The surface this binder covers on sarcosine oxidase subunit delta, from Rhizobium meliloti, has three parts: a helix rich in aromatic side chains, a patch of strands, and the C-terminal helix. The binder is a helical miniprotein of 91 residues. All structures and changes in binding described here are computed, with nothing measured at the bench.

Target sequence: MASLVPCPNCGRRPKEEFTIKGAALSRPEADADSIDWFDYVYLRENPRGAYEEYWHHTSGCRRWLVVARDTVTHEIAACCDAAGRARSEARK

Starting binder: SRVRRLAAAILNEVEIQEGIYEQASDEFSGRELRILRSRFRRMKRLLREIIRRPSLEKIRELRRVTEEVARDFPGLSALYMMARHLEKAMQ

Here is the predicted structure of the unmutated complex.
């Protein structure tokens, strides 16, 4: 079964077109002083409690994406354009 | 070293956020975009210098810049928190 990524801008594209950049953790600043923040930054290949990642469609539309993976199957549950996150934070 | 590894992780995050905010550029005024671009360039320059040669002076400058960025752009507040953690690690 081919590994296809449902890019919101391009439709289903081969996974090889994308670069995985890291965990997409949005944490309240109240948690920033904990040692858990250091563990997140240092151990990002095993992010605690995080199932969202930043992906970049490097060989395609070149847009940044937030990719949510299913906790049981590890399949892509959602793939959204990351601009919405920045847009939401800017318009508060 | 721990300081260099943490600074490298912060630089990676800065680069991700830079890409995302440029991608959302239609949500910002021309003035806001000029500020964002200037702040991202400065943060990257400081982080590269810290990685090459850790310095408490440069780390404190980074903390101040990230604090200003967080005030103007709350979605970037994680950068400020990471910079505070880096400062603690240096001390």
């Amino acid at each position: 079964m081919a590994s296809l990524v449902p890019c919101p801008n391009c439709g289903r594209r081969p996974k090889e077109e994308f670069t995985i950049k890291g965990a997409a953790l949005s944490r309240p600043e109240a948690d920033a002083d904990s040692i858990d923040w250091f563990d997140y930054v240092y151990l990002r290949e095993n992010p605690r409690g995080a199932y969202e990642e930043y992906w970049h469609h490097t060989s395609g539309c070149r847009r940044w994406l937030v990719v949510a993976r299913d906790t049981v199957t590890h399949e892509i549950a959602a793939c959204c354009d990351a601009a919405g996150r920045a847009r939401s934070e800017a318009r508060k | 070293s721990r300081v260099r590894r943490l600074a490298a992780a912060i630089l990676n995050e800065v680069e991700i956020q830079e890409g995302i905010y440029e991608q959302a550029s239609d949500e910002f005024s021309g003035r806001e975009l000029r500020i964002l671009r200037s702040r991202f360039r400065r943060m990257k320059r400081l982080l590269r210098e810290i990685i090459r040669r850790p310095s408490l002076e440069k780390i404190r400058e980074l903390r101040r810049v990230t604090e200003e960025v967080a005030r103007d752009f709350p979605g970037l507040s994680a950068l400020y928190m990471m910079a505070r953690h880096l400062e603690k690690a240096m001390q």

In the starting model, binder helix 1 lays Ile16 and Ile20 against target Tyr54 and Trp64, while helix 4 meets target Trp37 and Phe38. Each variant is made from, and compared with, the best design so far, the incumbent.

## Positions 20, 23 and 82

The variant p.Ile20Leu + p.Gln23Asp + p.Met82Leu comes out behind in the prediction and is dropped. Binder Leu20 keeps the same neighbours, and Leu82 adds target Val41. Binder Asp23, however, replaces a hydrogen bond to target Asp81 with a close approach of like charges. That may contribute, but no substitution is isolated.

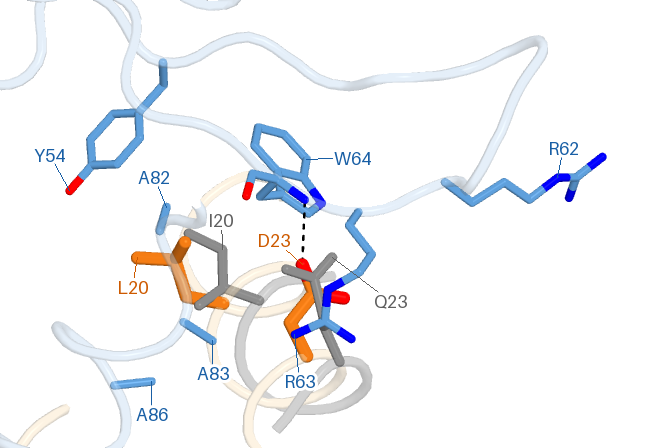
Binder p.Gln23Asp and p.Ile20Leu, with old side chains gray, new ones orange, and target residues including Tyr54, Arg63 and Trp64 blue. In every panel, a dashed line is a polar contact in that particular model; some don't hold up in repeat predictions, and the text doesn't count them.

## Positions 23, 27 and 85

With p.Gln23Glu + p.Glu27Ala + p.His85Asn, predicted binding is greatly reduced, so the starting design stays. The original residues touch all three parts of the site, including target Trp64, Arg87 and Trp37. The variant cannot be placed reliably, leaving no new contacts to interpret.

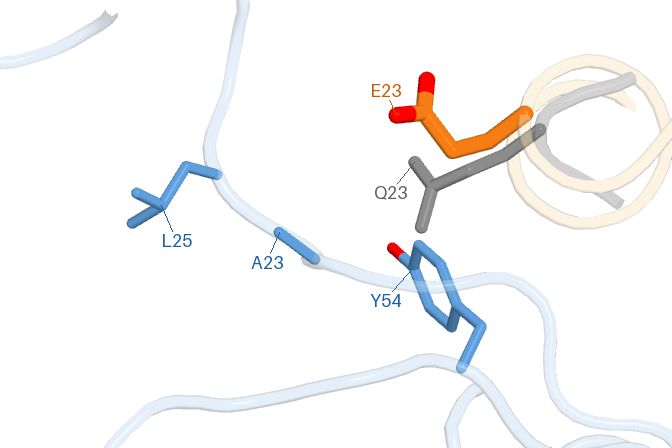
Binder p.Gln23Glu with target Ala23, Leu25 and Tyr54, the old binder overlaid on the new pose.

## Position 27

Alone, p.Glu27Ala is predicted to be helpful and gives a new incumbent. Alanine gives up salt bridges to target Arg87 and Arg91 but still rests against Arg87, which now also meets binder Ala24 and the backbone of binder Gln23. Perhaps the smaller side chain lets the arginine settle against helix 1.

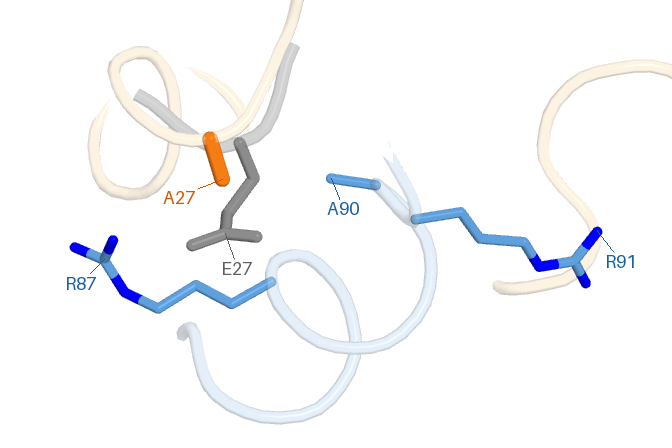
Binder p.Glu27Ala beside target Arg87, Ala90 and Arg91.

## Position 81

Predicted binding is unchanged by p.Met81Ala, which is not kept. Alanine touches target Trp37 as methionine does, suggesting that a long side chain is dispensable here.

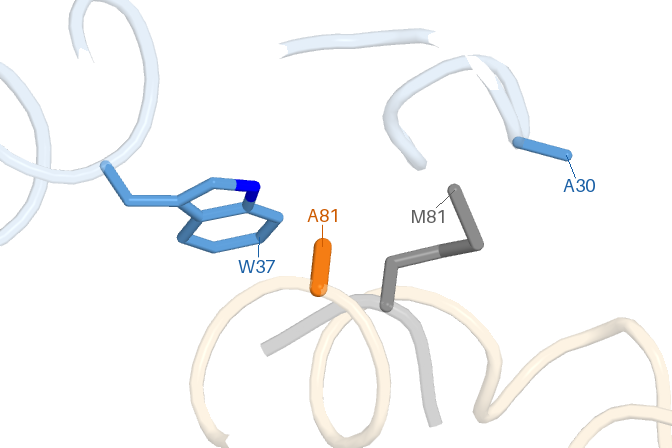
Binder p.Met81Ala with target Ala30 and Trp37.

## Position 88

The substitution p.Lys88Gln is predicted to be harmless, and the incumbent stands. The lysine has no consistent partner and the glutamine only grazes target Asp33, so little is exchanged.

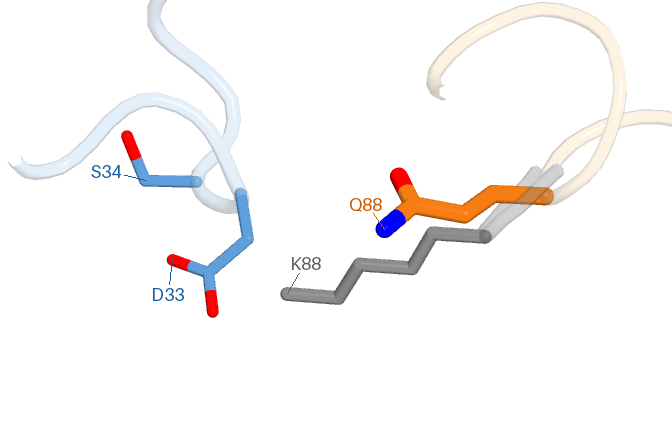
Binder p.Lys88Gln near target Asp33 and Ser34.

## Positions 10 and 80

The pair p.Ile10Val + p.Tyr80Phe comes out level in the prediction and is left behind. Both changes are conservative, and neither position engages the target steadily before or after.

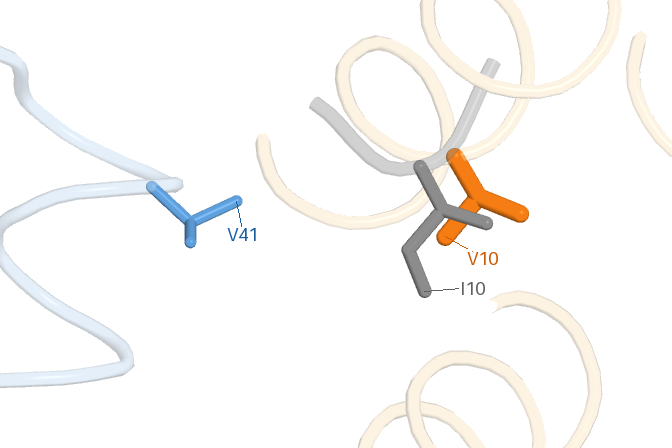
Binder p.Ile10Val with target Val41.

## Positions 8 and 75

Little change in affinity is expected from p.Ala8Arg + p.Gly75Lys, and neither is retained. Binder position 8 stays off the interface. Binder Lys75 keeps glycine's backbone hydrogen bond to target Glu89 and adds packing there and on target Arg85, whose like charge may offset any gain.

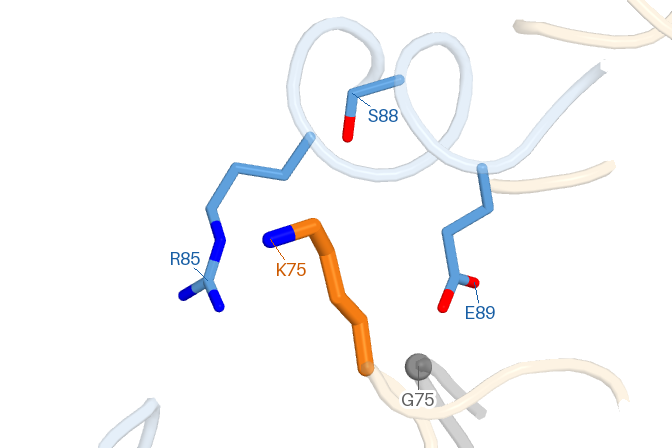
Binder p.Gly75Lys beside target Arg85, Ser88 and Glu89.

## Position 9

The substitution p.Ala9Arg is predicted to be very harmful and is discarded. Alanine sits against target Val41, whereas the arginine variant finds no dependable placement. A long, charged side chain probably suits this hydrophobic spot poorly.

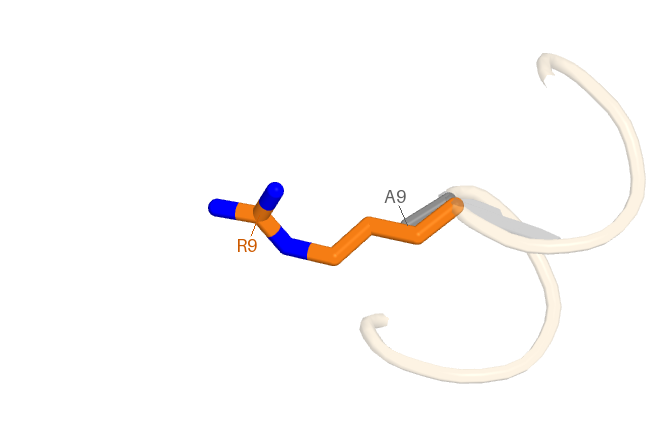
Binder p.Ala9Arg, the old binder overlaid on the new pose, with no target residue near enough to draw.

## Positions 9, 75 and 82

The variant p.Ala9Met + p.Gly75Tyr + p.Met82Leu matches the incumbent in silico without replacing it. Binder Met9 keeps target Val41 and adds Tyr42, so size alone seems not to explain the arginine result. Binder Tyr75 lies against target Arg85 and Glu89, while binder Leu82 trades target Trp37 and Tyr40 for Val41.

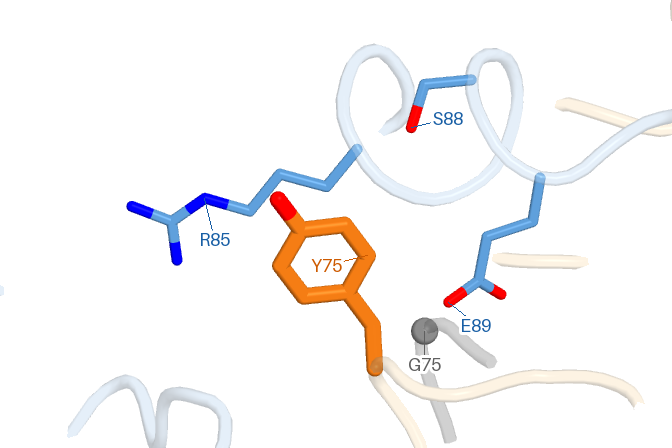
Binder p.Gly75Tyr beside target Arg85, Ser88 and Glu89.

## Positions 81 and 85

Together, p.Met81Ala + p.His85Asn are predicted to be harmless but are not carried forward. Both smaller residues still reach target Trp37, and the asparagine adds a hydrogen bond to its backbone without evident benefit.

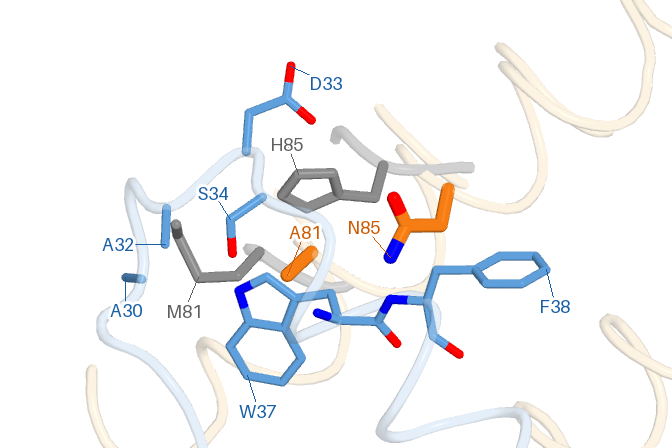
Binder p.His85Asn and p.Met81Ala near target Asp33, Trp37 and Phe38.

## Positions 6, 81 and 85

The set p.Leu6Val + p.Met81Asn + p.His85Phe underperforms in silico and is dropped. Binder Val6 and Phe85 touch target Trp37, but binder Asn81 leaves it for target Glu29. The pose shifts, and binder Gln23 loses its hydrogen bond to target Asp81. The rearrangement may be the cost, though its trigger is not isolated.

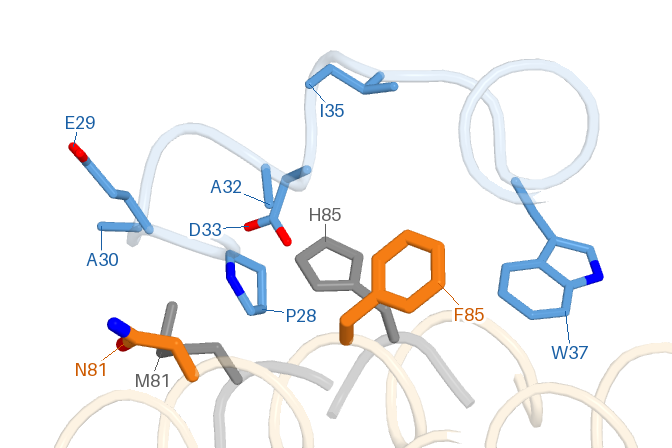
Binder p.His85Phe and p.Met81Asn near target Glu29, Asp33 and Trp37.

## Positions 13, 23 and 80

The variant p.Glu13Gln + p.Gln23Glu + p.Tyr80Asp is expected to enhance affinity and becomes the incumbent. Binder position 13 exchanges a salt bridge with target Arg44 for a hydrogen bond to the target's Ala23 backbone and contact with its Tyr42. Binder Glu23 keeps the bond to the backbone of target Trp64, despite the like charge of target Asp81 nearby. Binder Asp80 has no stable partner. The neutral amide at 13 is a plausible contributor, but the credit cannot be divided.

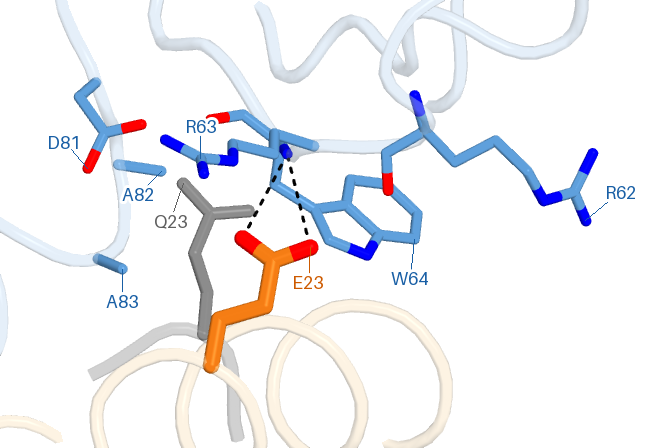
Binder p.Gln23Glu beside target Arg63, Trp64 and Asp81.

## Position 13

With p.Gln13Trp, predicted binding is unchanged, so glutamine stays. Tryptophan loses the hydrogen bond to target Ala23 and leans on target Tyr54 instead of Tyr42. Aromatic packing may compensate for the lost bond.

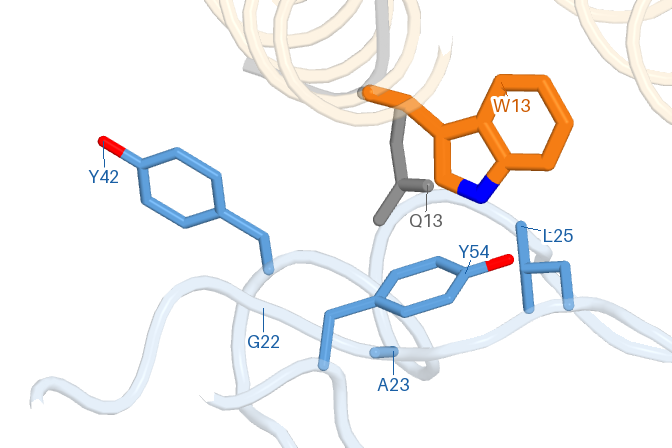
Binder p.Gln13Trp with target Ala23, Tyr42 and Tyr54.

## Positions 27, 57 and 88

The combination p.Ala27Glu + p.Glu57Arg + p.Lys88Arg ties in the prediction and is not adopted. Binder Glu27 pairs with target Arg91, and binder Arg88 newly pairs with target Asp33, while binder position 57 remains uninvolved. Losses elsewhere, including binder Arg2's salt bridge to target Asp39, may balance these gains.

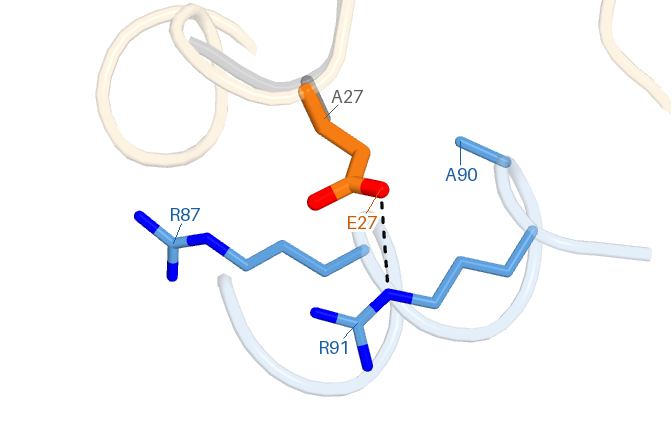
Binder p.Ala27Glu facing target Arg87, Ala90 and Arg91.

## Positions 12 and 19

The pair p.Asn12Glu + p.Gly19Ile is expected to reduce affinity sharply and is rejected. Binder Asn12 hydrogen-bonds to the backbone of target Lys21, whereas glutamate, lacking a side-chain donor, merely touches that lysine and target Ala24. The pose shifts, and binder Gln13 also loses its bond to the target backbone. Losing these anchors could explain the result, although isoleucine's bulk cannot be excluded: like glycine, it only brushes target Trp64.

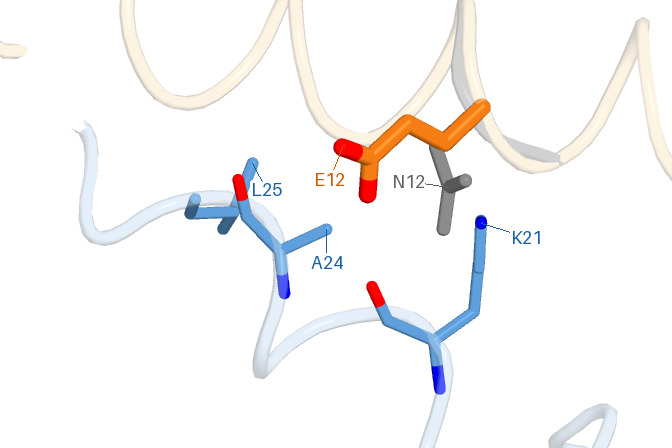
Binder p.Asn12Glu with target Lys21, Ala24 and Leu25, the old binder overlaid on the new pose.

## Position 66

The substitution p.Thr66Ser is predicted to be harmless, and threonine remains. This position lies in binder helix 3, where neither residue makes lasting contact with the target.

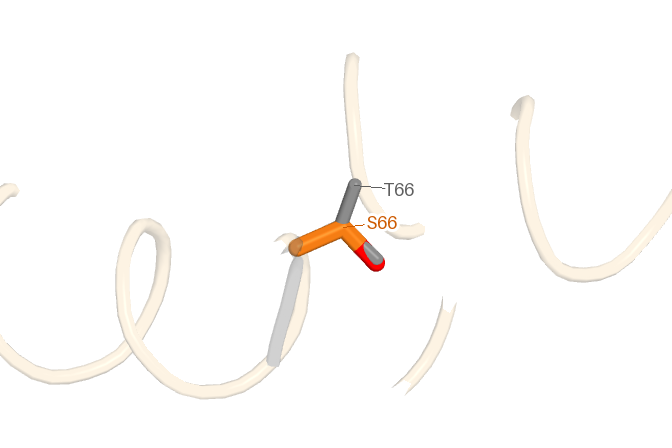
Binder p.Thr66Ser, the old binder overlaid on the new pose, with no target residue in drawing range.

## Positions 17 and 27

Predicted binding is improved by p.Gln17Leu + p.Ala27Glu, and both are carried forward. Binder Leu17 forfeits a hydrogen bond to target Tyr54 and scarcely reaches the ring, while binder Glu27 regains the salt bridge to target Arg91. Glutamate here has brought no net gain before, so leucine or the combination may matter. The contacts do not settle it.

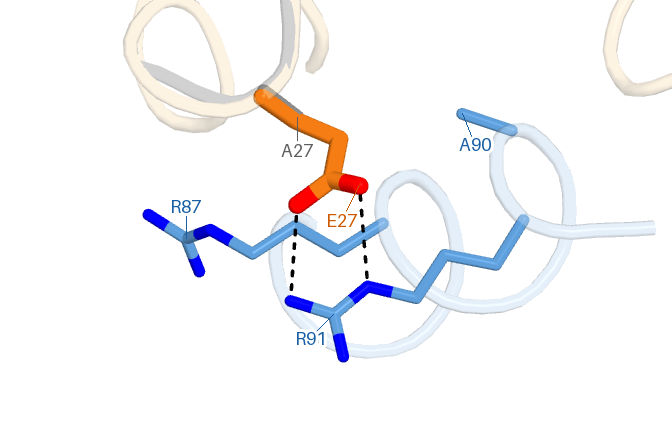
Binder p.Ala27Glu alongside target Arg87, Ala90 and Arg91.

## Positions 27, 77 and 81

The variant p.Glu27Ala + p.Ser77Val + p.Met81Gly performs like the incumbent in silico and is not kept. Binder Ala27 loses the bridge to target Arg91, and binder Gly81 loses target Pro28 and Trp37. Valine at 77 now meets that proline, where serine only skims target Arg27, which may compensate.

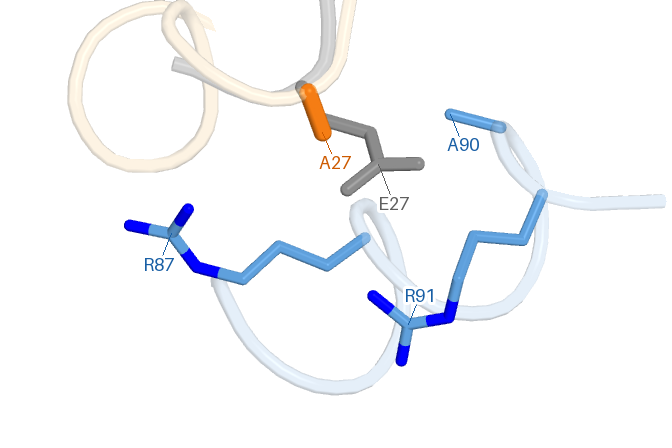
Binder p.Glu27Ala near target Arg87, Ala90 and Arg91.

## What the target wants

The best design is the start with p.Glu13Gln + p.Gln17Leu + p.Gln23Glu + p.Tyr80Asp, position 27 having returned to glutamate. It comes out far ahead of the start in the prediction, with a moderately confident interface.

Final binder: SRVRRLAAAILNQVEILEGIYEEASDEFSGRELRILRSRFRRMKRLLREIIRRPSLEKIRELRRVTEEVARDFPGLSALDMMARHLEKAMQ

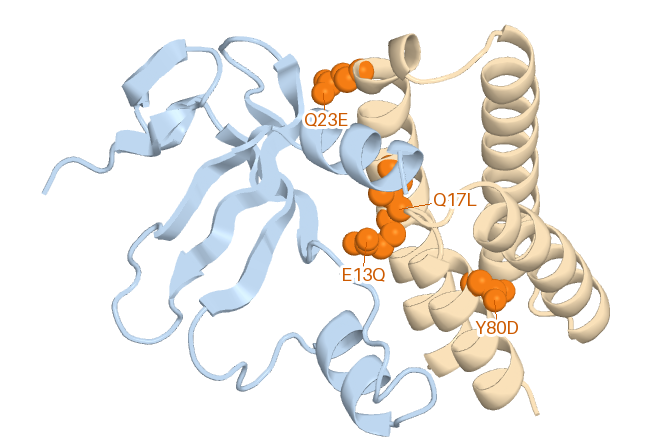
The final complex, target pale blue and binder pale orange, with side chains that differ from the start as orange spheres.

The predictions favor a hydrophobic face held by hydrogen bonds to the target's backbone. Binder Ile16 and Ile20 cover target Tyr54 and Trp64, although neither is tested alone. Binder Asn12, Gln13 and Glu23 bond to the backbones of target Lys21, Ala23 and Trp64. Asparagine looks worth preserving at 12, position 13 also accepts tryptophan, and 23 accommodates glutamine or glutamate. Leucine at 17 and aspartate at 80 are favored only as parts of combinations.

On helix 4, binder Met81, Met82 and His85 surround target Trp37, with alanine tolerated at 81, leucine at 82 and asparagine at 85 in some backgrounds. Binder position 27 takes alanine or glutamate against target Arg87, depending on context, and position 9 suits a nonpolar side chain.

The predictions argue against arginine at binder position 9 and, less surely because other substitutions accompany them, against glutamate at 12, isoleucine at 19, aspartate at 23 and asparagine at 81. Extra salt bridges bring no dependable predicted gain.